The target is a nuclear transport factor 2 family protein from Actinomycetes.

Target sequence: MPDIDELARGYLASWNESDPAARRALVDALWTDDARYADPIVSADGRQAIEDVMATAQRRFPGLVYRPAGKVDAHRHAARLTWELAPPGGPAVIIGLAVLITARDRLHRVYGFLDPVPVPVPVPVALPVGVSTAVPATAPATVPTGTLHQELNVDP

Starting minibinder: SKKLTEEEKEKIKKMIKKLKRVLKTLQKELKKALKQPGNPEARKQAKVYKRFIKNVKRTIKELEEML

Modelled complex:
Amino acid sequence: MPDIDELARGYLASWNESDPAARRALVDALWTDDARYADPIVSADGRQAIEDVMATAQRRFPGLVYRPAGKVDAHRHAARLTWELAPPGGPAVIIGLAVLITARDRLHRVYGFLDPVPVPVPVPVALPVGVSTAVPATAPATVPTGTLHQELNVDP
Amino acid sequence: SKKLTEEEKEKIKKMIKKLKRVLKTLQKELKKALKQPGNPEARKQAKVYKRFIKNVKRTIKELEEML
């Protein structure tokens, strides 16, 4: 029986999965058949519509990846997942939050929030050893919208 | 914070290239949404796309300044 942390990781994996058959298999495995997804841009009822939202997001953000931004906070049937959308290894362009609600050990309702206050000073590459990011002022994390990724707890 | 190796410069250039592709895609989506003035969903989408475009442009500019 997958716990909610595993569901959150799988959730992000599905947004990053570029193969339509593999992405659909993830959606079938992770979501209830009556699941609903909603964010400020789109709402989707059922697995097919949810998969379609993910496919559309990949076309809108070609070459970017969704990754976790911090740890997943989870309890009972709910999780809070902060995520980033970024070029691989690069600075976040969009930051968001997803609230994941489970039923029957699957994702049942997901609400995406977008608060686009991105980090104002991106750190796109690993800094050389001995050079800190002591100067950069960072914006607060934003609430996610309906594009989510699979990389959980990937701290740089 | 200005002494970039050639490797680091190349990584930044690749990021800029990816972001310019994203910018072009978002601009097309915004244009499509703006062509539907009577559709309230398209208006909401246009507002979100404008925000995404602003963020992408800012990030590109900051990366370019590092080169």

Every structure and binding effect we will discuss is computed, and none has been measured in a laboratory.

## Design 1: K11Q

In silico, K11Q should lower affinity for the target. Lys11, in the binder's first helix, has no lasting contact with the target, yet with glutamine there the model cannot place the binder reliably. The contacts don't explain this. The starting design remains the reference, meaning our best so far.

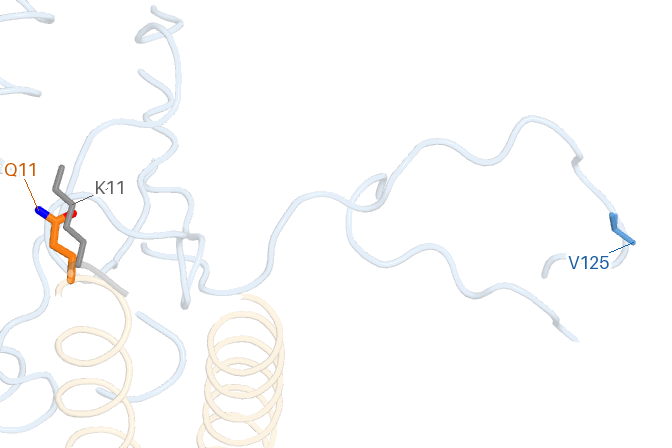
K11Q near target Val125, with the old side chain gray, the new one orange and the target blue. These views use one predicted model apiece and draw its polar contacts as dashes; the description keeps to bonds found in a majority of the models.

## Design 2: T25S

When introduced into this binder, T25S is predicted to improve binding greatly. Thr25, in our first helix, rests against target Arg60 and Pro62. Serine stays against Arg60 and adds a hydrogen bond to its backbone as the binder shifts. Perhaps shedding the methyl group lets the hydroxyl reach the main chain. This becomes the reference.

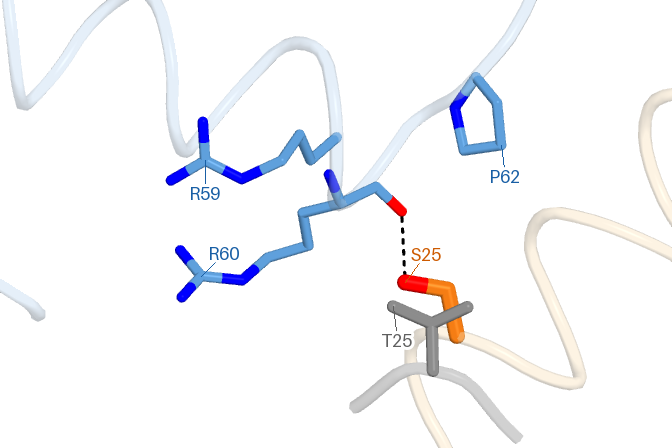
T25S with target Arg59, Arg60 and Pro62.

## Design 3: Q45R

By the model's reckoning, the Q45R variant is a much weaker binder than the reference. Gln45, in our second helix, lies against target Ile41 and hydrogen-bonds to its backbone. Arginine keeps the packing but loses the bond, the binder moves, and our Glu29 loses its salt bridge to target Arg60. The shorter amide probably suits that backbone better, and we keep glutamine.

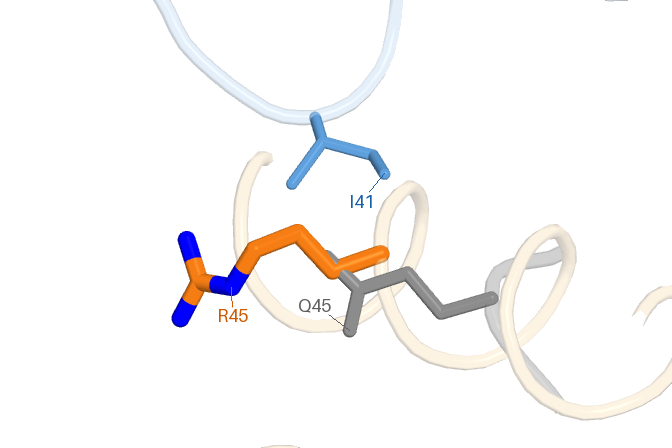
Q45R with target Ile41.

## Design 4: E29Y

Introducing E29Y is expected to decrease affinity sharply. Glu29, in our first helix, pairs with the positive charge of target Arg60, while the tyrosine variant finds no dependable placement. Either lost charge or added bulk could be responsible, and this design alone cannot separate them. Glutamate stays.

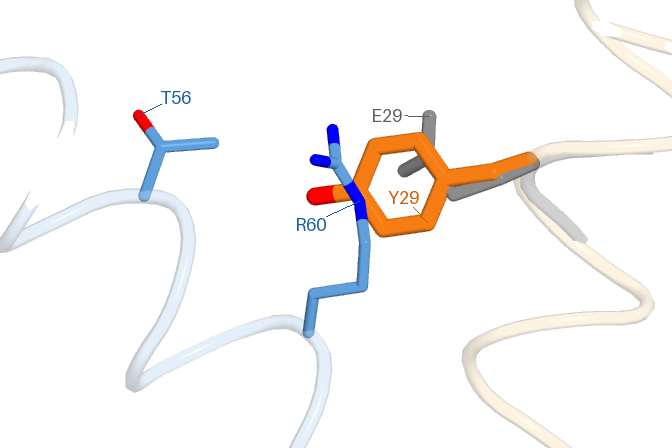
E29Y laid onto the earlier design's pose, with target Thr56 and Arg60.

## Design 5: V56Y

Our model estimates that V56Y greatly diminishes binding. Val56, in our second helix, only grazes target Val93, and with tyrosine the arrangement of the complex becomes uncertain. A light contact need not mean spare room, and the ring may simply not fit. We keep valine.

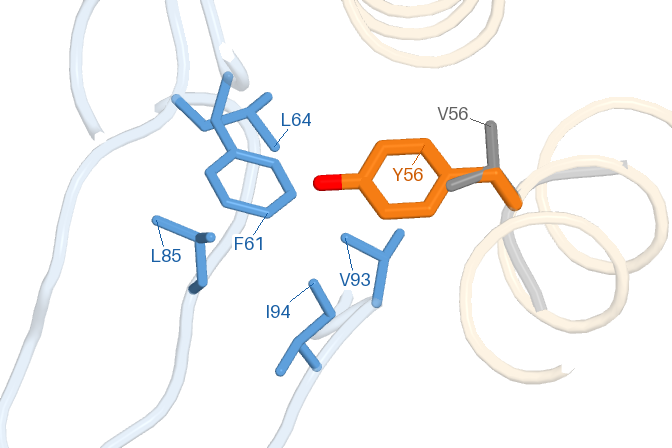
V56Y laid onto the earlier design's pose, with target Phe61, Leu64, Leu85, Val93 and Ile94.

## Design 6: R51H

In silico, R51H should leave affinity about where it is. Arg51, in our second helix, brushes target Asp115 and Pro116. Histidine settles against that proline as the binder shifts. Rings often pack well on proline, but here the exchange seems an even trade, so the reference stands.

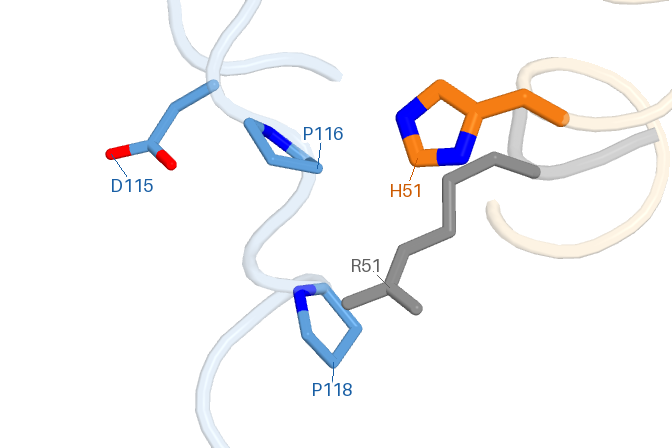
R51H with target Asp115, Pro116 and Pro118.

## Design 7: E62L

Placed in this binder, E62L improves predicted binding. Neither glutamate nor leucine holds a steady target contact from this second-helix position, so the contacts offer no direct explanation. The binder does move, and removing a charge near a largely nonpolar target surface may help. We carry leucine forward alongside Ser25.

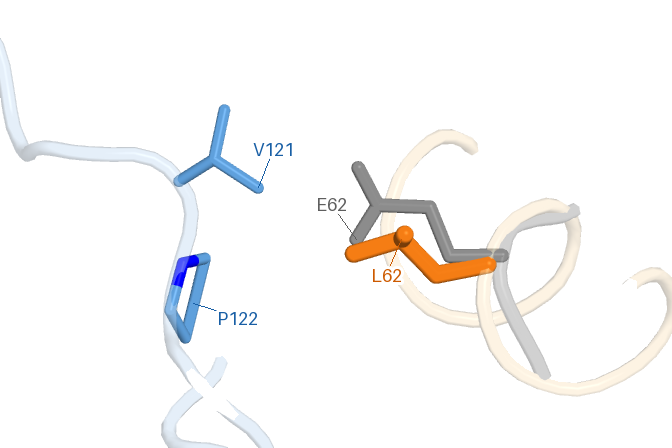
E62L with the old binder laid onto the new pose, near target Val121 and Pro122.

## Design 8: R21Y and M66I

As the model sees it, the variant with R21Y and M66I binds far more weakly than the reference. In our first helix, residue 21 skims target Pro62 before and after, and in our second, residue 66 never settles against the target. Elsewhere, as the binder shifts, target Ile41 loses its backbone hydrogen bond with our Gln45 and its packing with our Tyr49. Those losses may explain the result, but we cannot blame either change alone. Neither is kept.

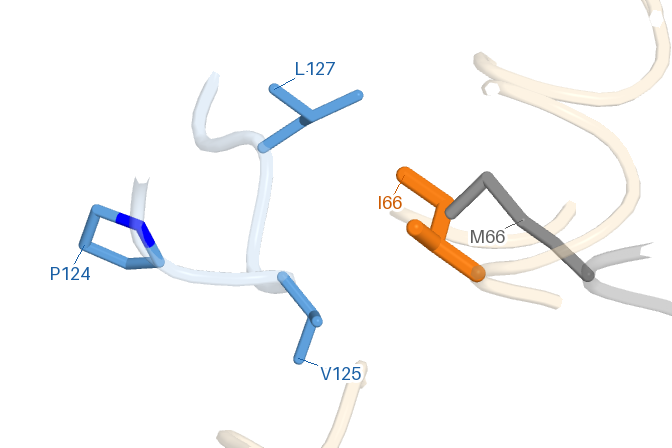
M66I with target Pro124, Val125 and Leu127.

## Design 9: L19F

Introducing L19F causes a large drop in computed affinity. Leu19, in our first helix, sits against Pro87 in a target loop. With phenylalanine, no convincing complex emerges. Both side chains are hydrophobic, which suggests that size and shape matter here. Leucine stays.

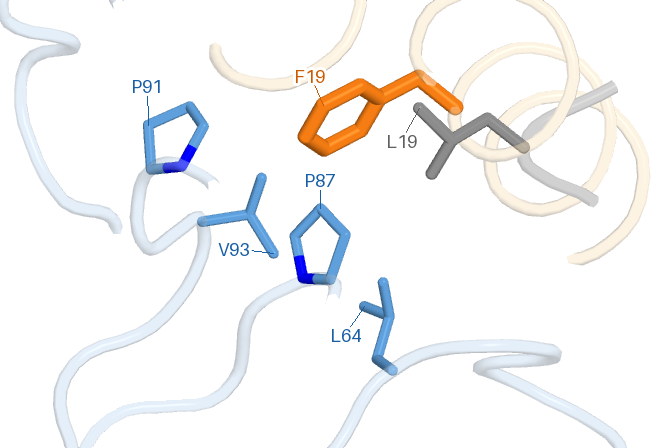
L19F with target Leu64, Pro87, Pro91 and Val93.

## Design 10: F52R and L62Y

Our model estimates that F52R and L62Y together severely diminish binding. Both lie in our second helix, where Phe52 nestles among target Ile41, Phe61, Ile94 and Leu114, and our Leu62 has no stable partner. The variant cannot be placed with confidence. We might suspect the charge entering that hydrophobic patch, but the pair cannot settle the question. We keep neither.

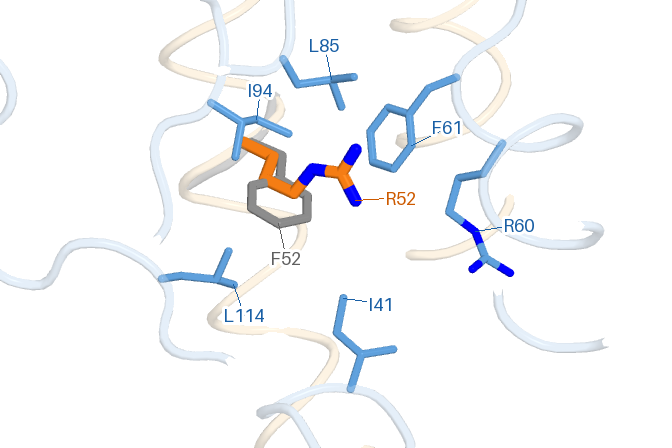
F52R from the double variant, laid onto the earlier design's pose, with target Ile41, Arg60, Phe61, Leu85, Ile94 and Leu114.

## Design 11: F52R

In silico, F52R alone should lower affinity drastically. Our Phe52 packs among target Ile41, Phe61, Ile94 and Leu114, and replacing it again leaves the binder without a reliable position. So this change is enough by itself, probably because burying a charge among nonpolar groups is costly. That leaves the effect of L62Y unknown, and phenylalanine stays.

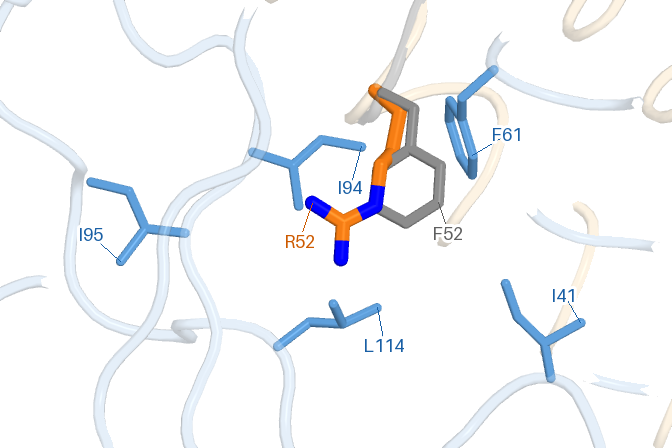
F52R laid onto the earlier design's pose, with target Ile41, Phe61, Ile94, Ile95 and Leu114.

## Design 12: L62W

When introduced into this binder, L62W is predicted to impair binding severely. Our Leu62 has no persistent target contact, whereas tryptophan reaches target Pro91. Notice that gaining a contact does not guarantee a better design. The large ring may sit awkwardly beside that loop, though the contacts don't show why it fares badly. We retain leucine.

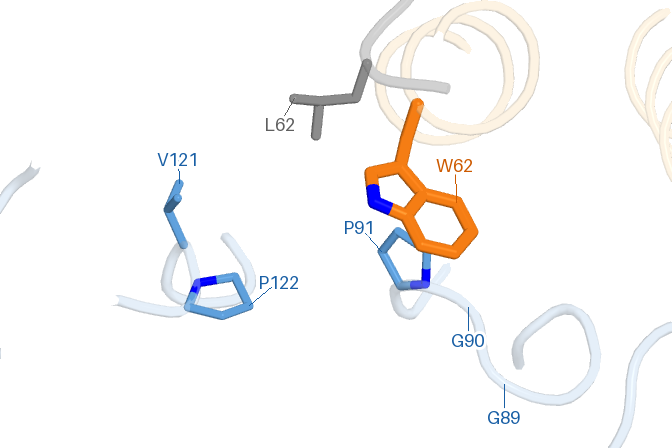
L62W with target Gly89, Gly90, Pro91, Val121 and Pro122.

## Design 13: E29A

By the model's reckoning, the E29A variant is about as good a binder as the reference. Alanine still touches target Arg60, but the salt bridge goes, as does our Tyr49's packing against that arginine. So the charge looks dispensable, and tyrosine's earlier trouble at position 29 more likely comes from bulk. The reference keeps glutamate.

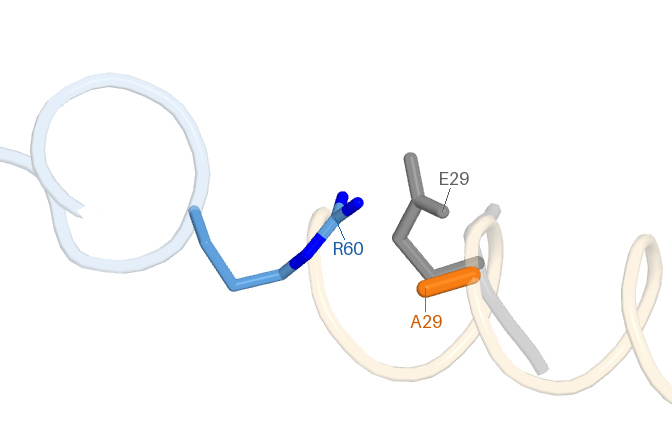
E29A with target Arg60.

## Design 14: E8N

Introducing E8N decreases the binder's modelled affinity. This position lies early in our first helix, and neither side chain engages the target consistently. Asparagine generally favors helices less than glutamate does, which is a possible reason where the contacts supply none. We leave this change behind.

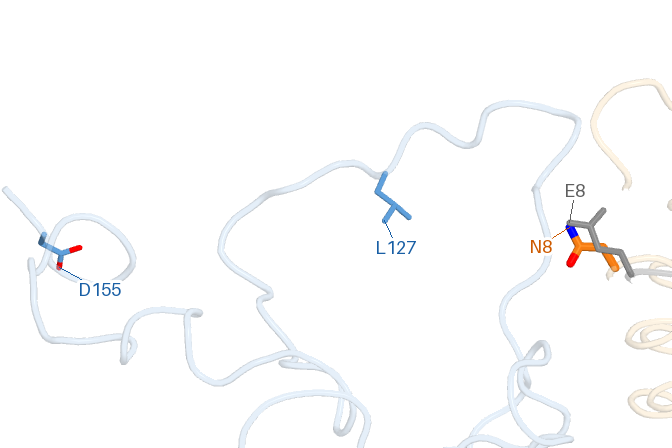
E8N with target Leu127 and Asp155.

## Design 15: T59Y

Our model estimates that T59Y weakens binding substantially. Thr59, in our second helix, lies against target Pro91 and Val93. Tyrosine keeps both partners, but our Leu63 loses its contact with that proline. The bigger side chain may disturb how the helix meets this loop. Threonine stays.

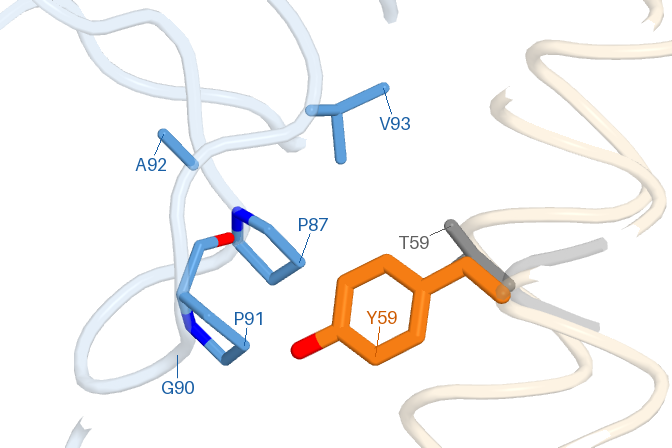
T59Y with target Pro87, Gly90, Pro91, Ala92 and Val93.

## Design 16: L63G

In silico, L63G should make little difference to affinity. Leu63, near the end of our second helix, leans on target Pro91, and glycine gives that up. The contact therefore seems to contribute little, and its loss is unlikely to explain the T59Y result alone. The reference is unchanged.

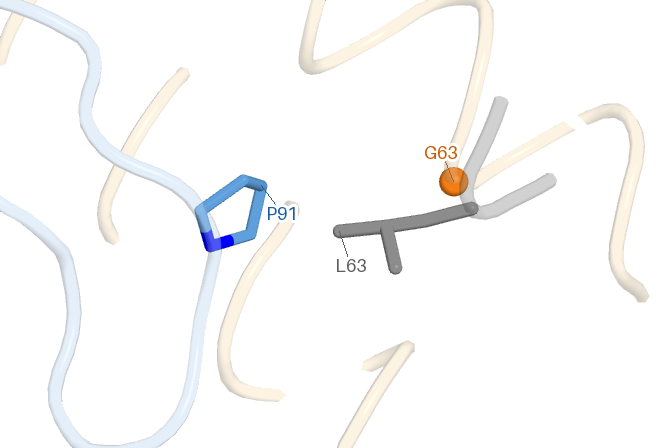
L63G with target Pro91.

## Design 17: L26F and F52Y

Introduced together, L26F and F52Y greatly impair predicted binding. Our Leu26, in the first helix, meets target Arg60 and Phe61, while our Phe52 covers the hydrophobic patch that includes the same Phe61. With both enlarged, the model is unsure where the binder sits. Crowding or a buried hydroxyl could be responsible, but neither change is isolated. We drop both.

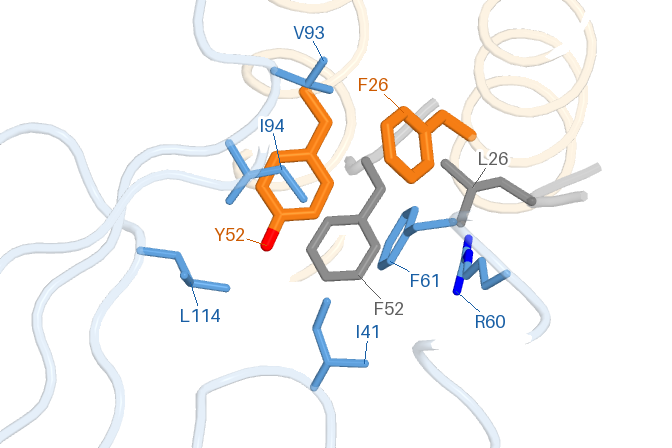
F52Y and L26F with target Ile41, Arg60, Phe61, Val93, Ile94 and Leu114.

## Design 18: K18T

Introducing K18T is expected to increase affinity. From our first helix, both lysine and threonine rest against target Gly63, so no new partner explains the gain. A compact, uncharged side chain may fit better against the backbone that glycine leaves exposed. Thr18 joins Ser25 and Leu62 in the reference.

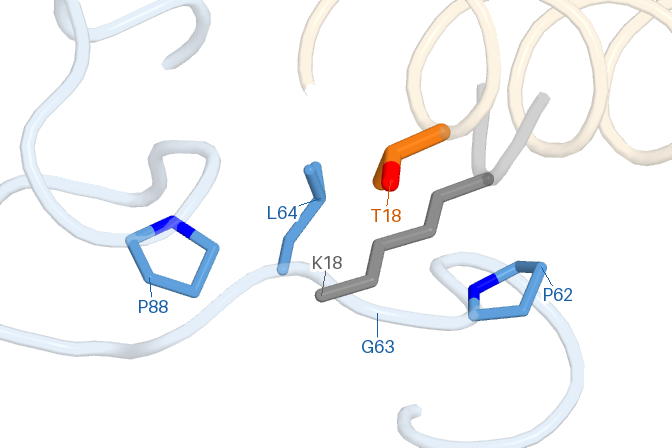
K18T with target Pro62, Gly63, Leu64 and Pro88.

## Design 19: K44R and R51F

Our model estimates that K44R and R51F together boost binding. In our second helix, residue 44 keeps its contact with target Pro40. Our Arg51 has no steady partner in the current reference, whereas phenylalanine lightly touches target Leu114, Asp115 and Pro116.

The binder also shifts. Our Asn55 now packs against target Val117, and our Arg58 hydrogen-bonds to that valine's backbone and lies against target Val119. Engaging this loop may account for the gain, though neither change can take the credit alone. We keep both.

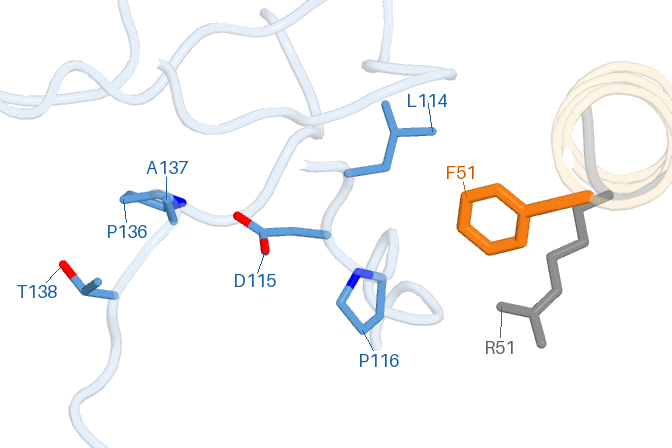
R51F with target Leu114, Asp115, Pro116, Pro136, Ala137 and Thr138.

## What this target wants

The best design overall carries K18T, T25S, K44R, R51F and E62L. It is predicted to bind far better than the starting design, and its interface is modelled with confidence.

Final sequence: SKKLTEEEKEKIKKMIKTLKRVLKSLQKELKKALKQPGNPEARRQAKVYKFFIKNVKRTIKLLEEML

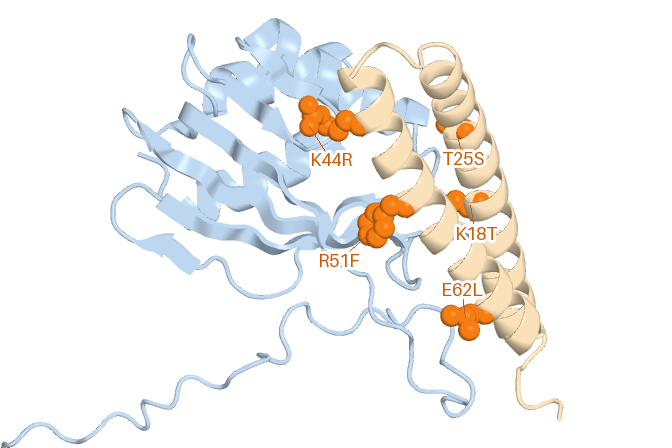
The whole final complex, with the target pale blue, the binder pale orange and side chains that differ from the start as orange spheres.

The predictions favor a hydrophobic center, with binder Phe52 against target Ile41, Phe61, Ile94 and Leu114. Around it, they favor modestly sized side chains: binder Leu19 on target Pro87 and Val93, binder Val56 on that same valine, and binder Thr59 on target Pro91 and Val93. Our Val22 and Leu26 help cover target Phe61, though neither is tested alone.

Among polar contacts, they favor hydrogen bonds to the target's backbone, from a small serine at binder position 25 to target Arg60, and from glutamine at binder position 45 to target Ile41. In the final complex, our Asn55 and Arg58 also bond to the backbones of target Val93 and Val117, respectively. Toward the edges, the predictions prefer binder Thr18, the pair Arg44 and Phe51, and Leu62, which ends up against target Pro120. The charge of our Glu29 and the side chain of our Leu63 appear dispensable.

Finally, the predictions argue against arginine at binder positions 45 and 52, and against the bulky aromatics tried at 19, 29, 56 and 59 or tryptophan at 62. Even binder positions 8 and 11, without steady contacts, deserve care. This target appears to favor a close fit and well-placed backbone hydrogen bonds over added bulk.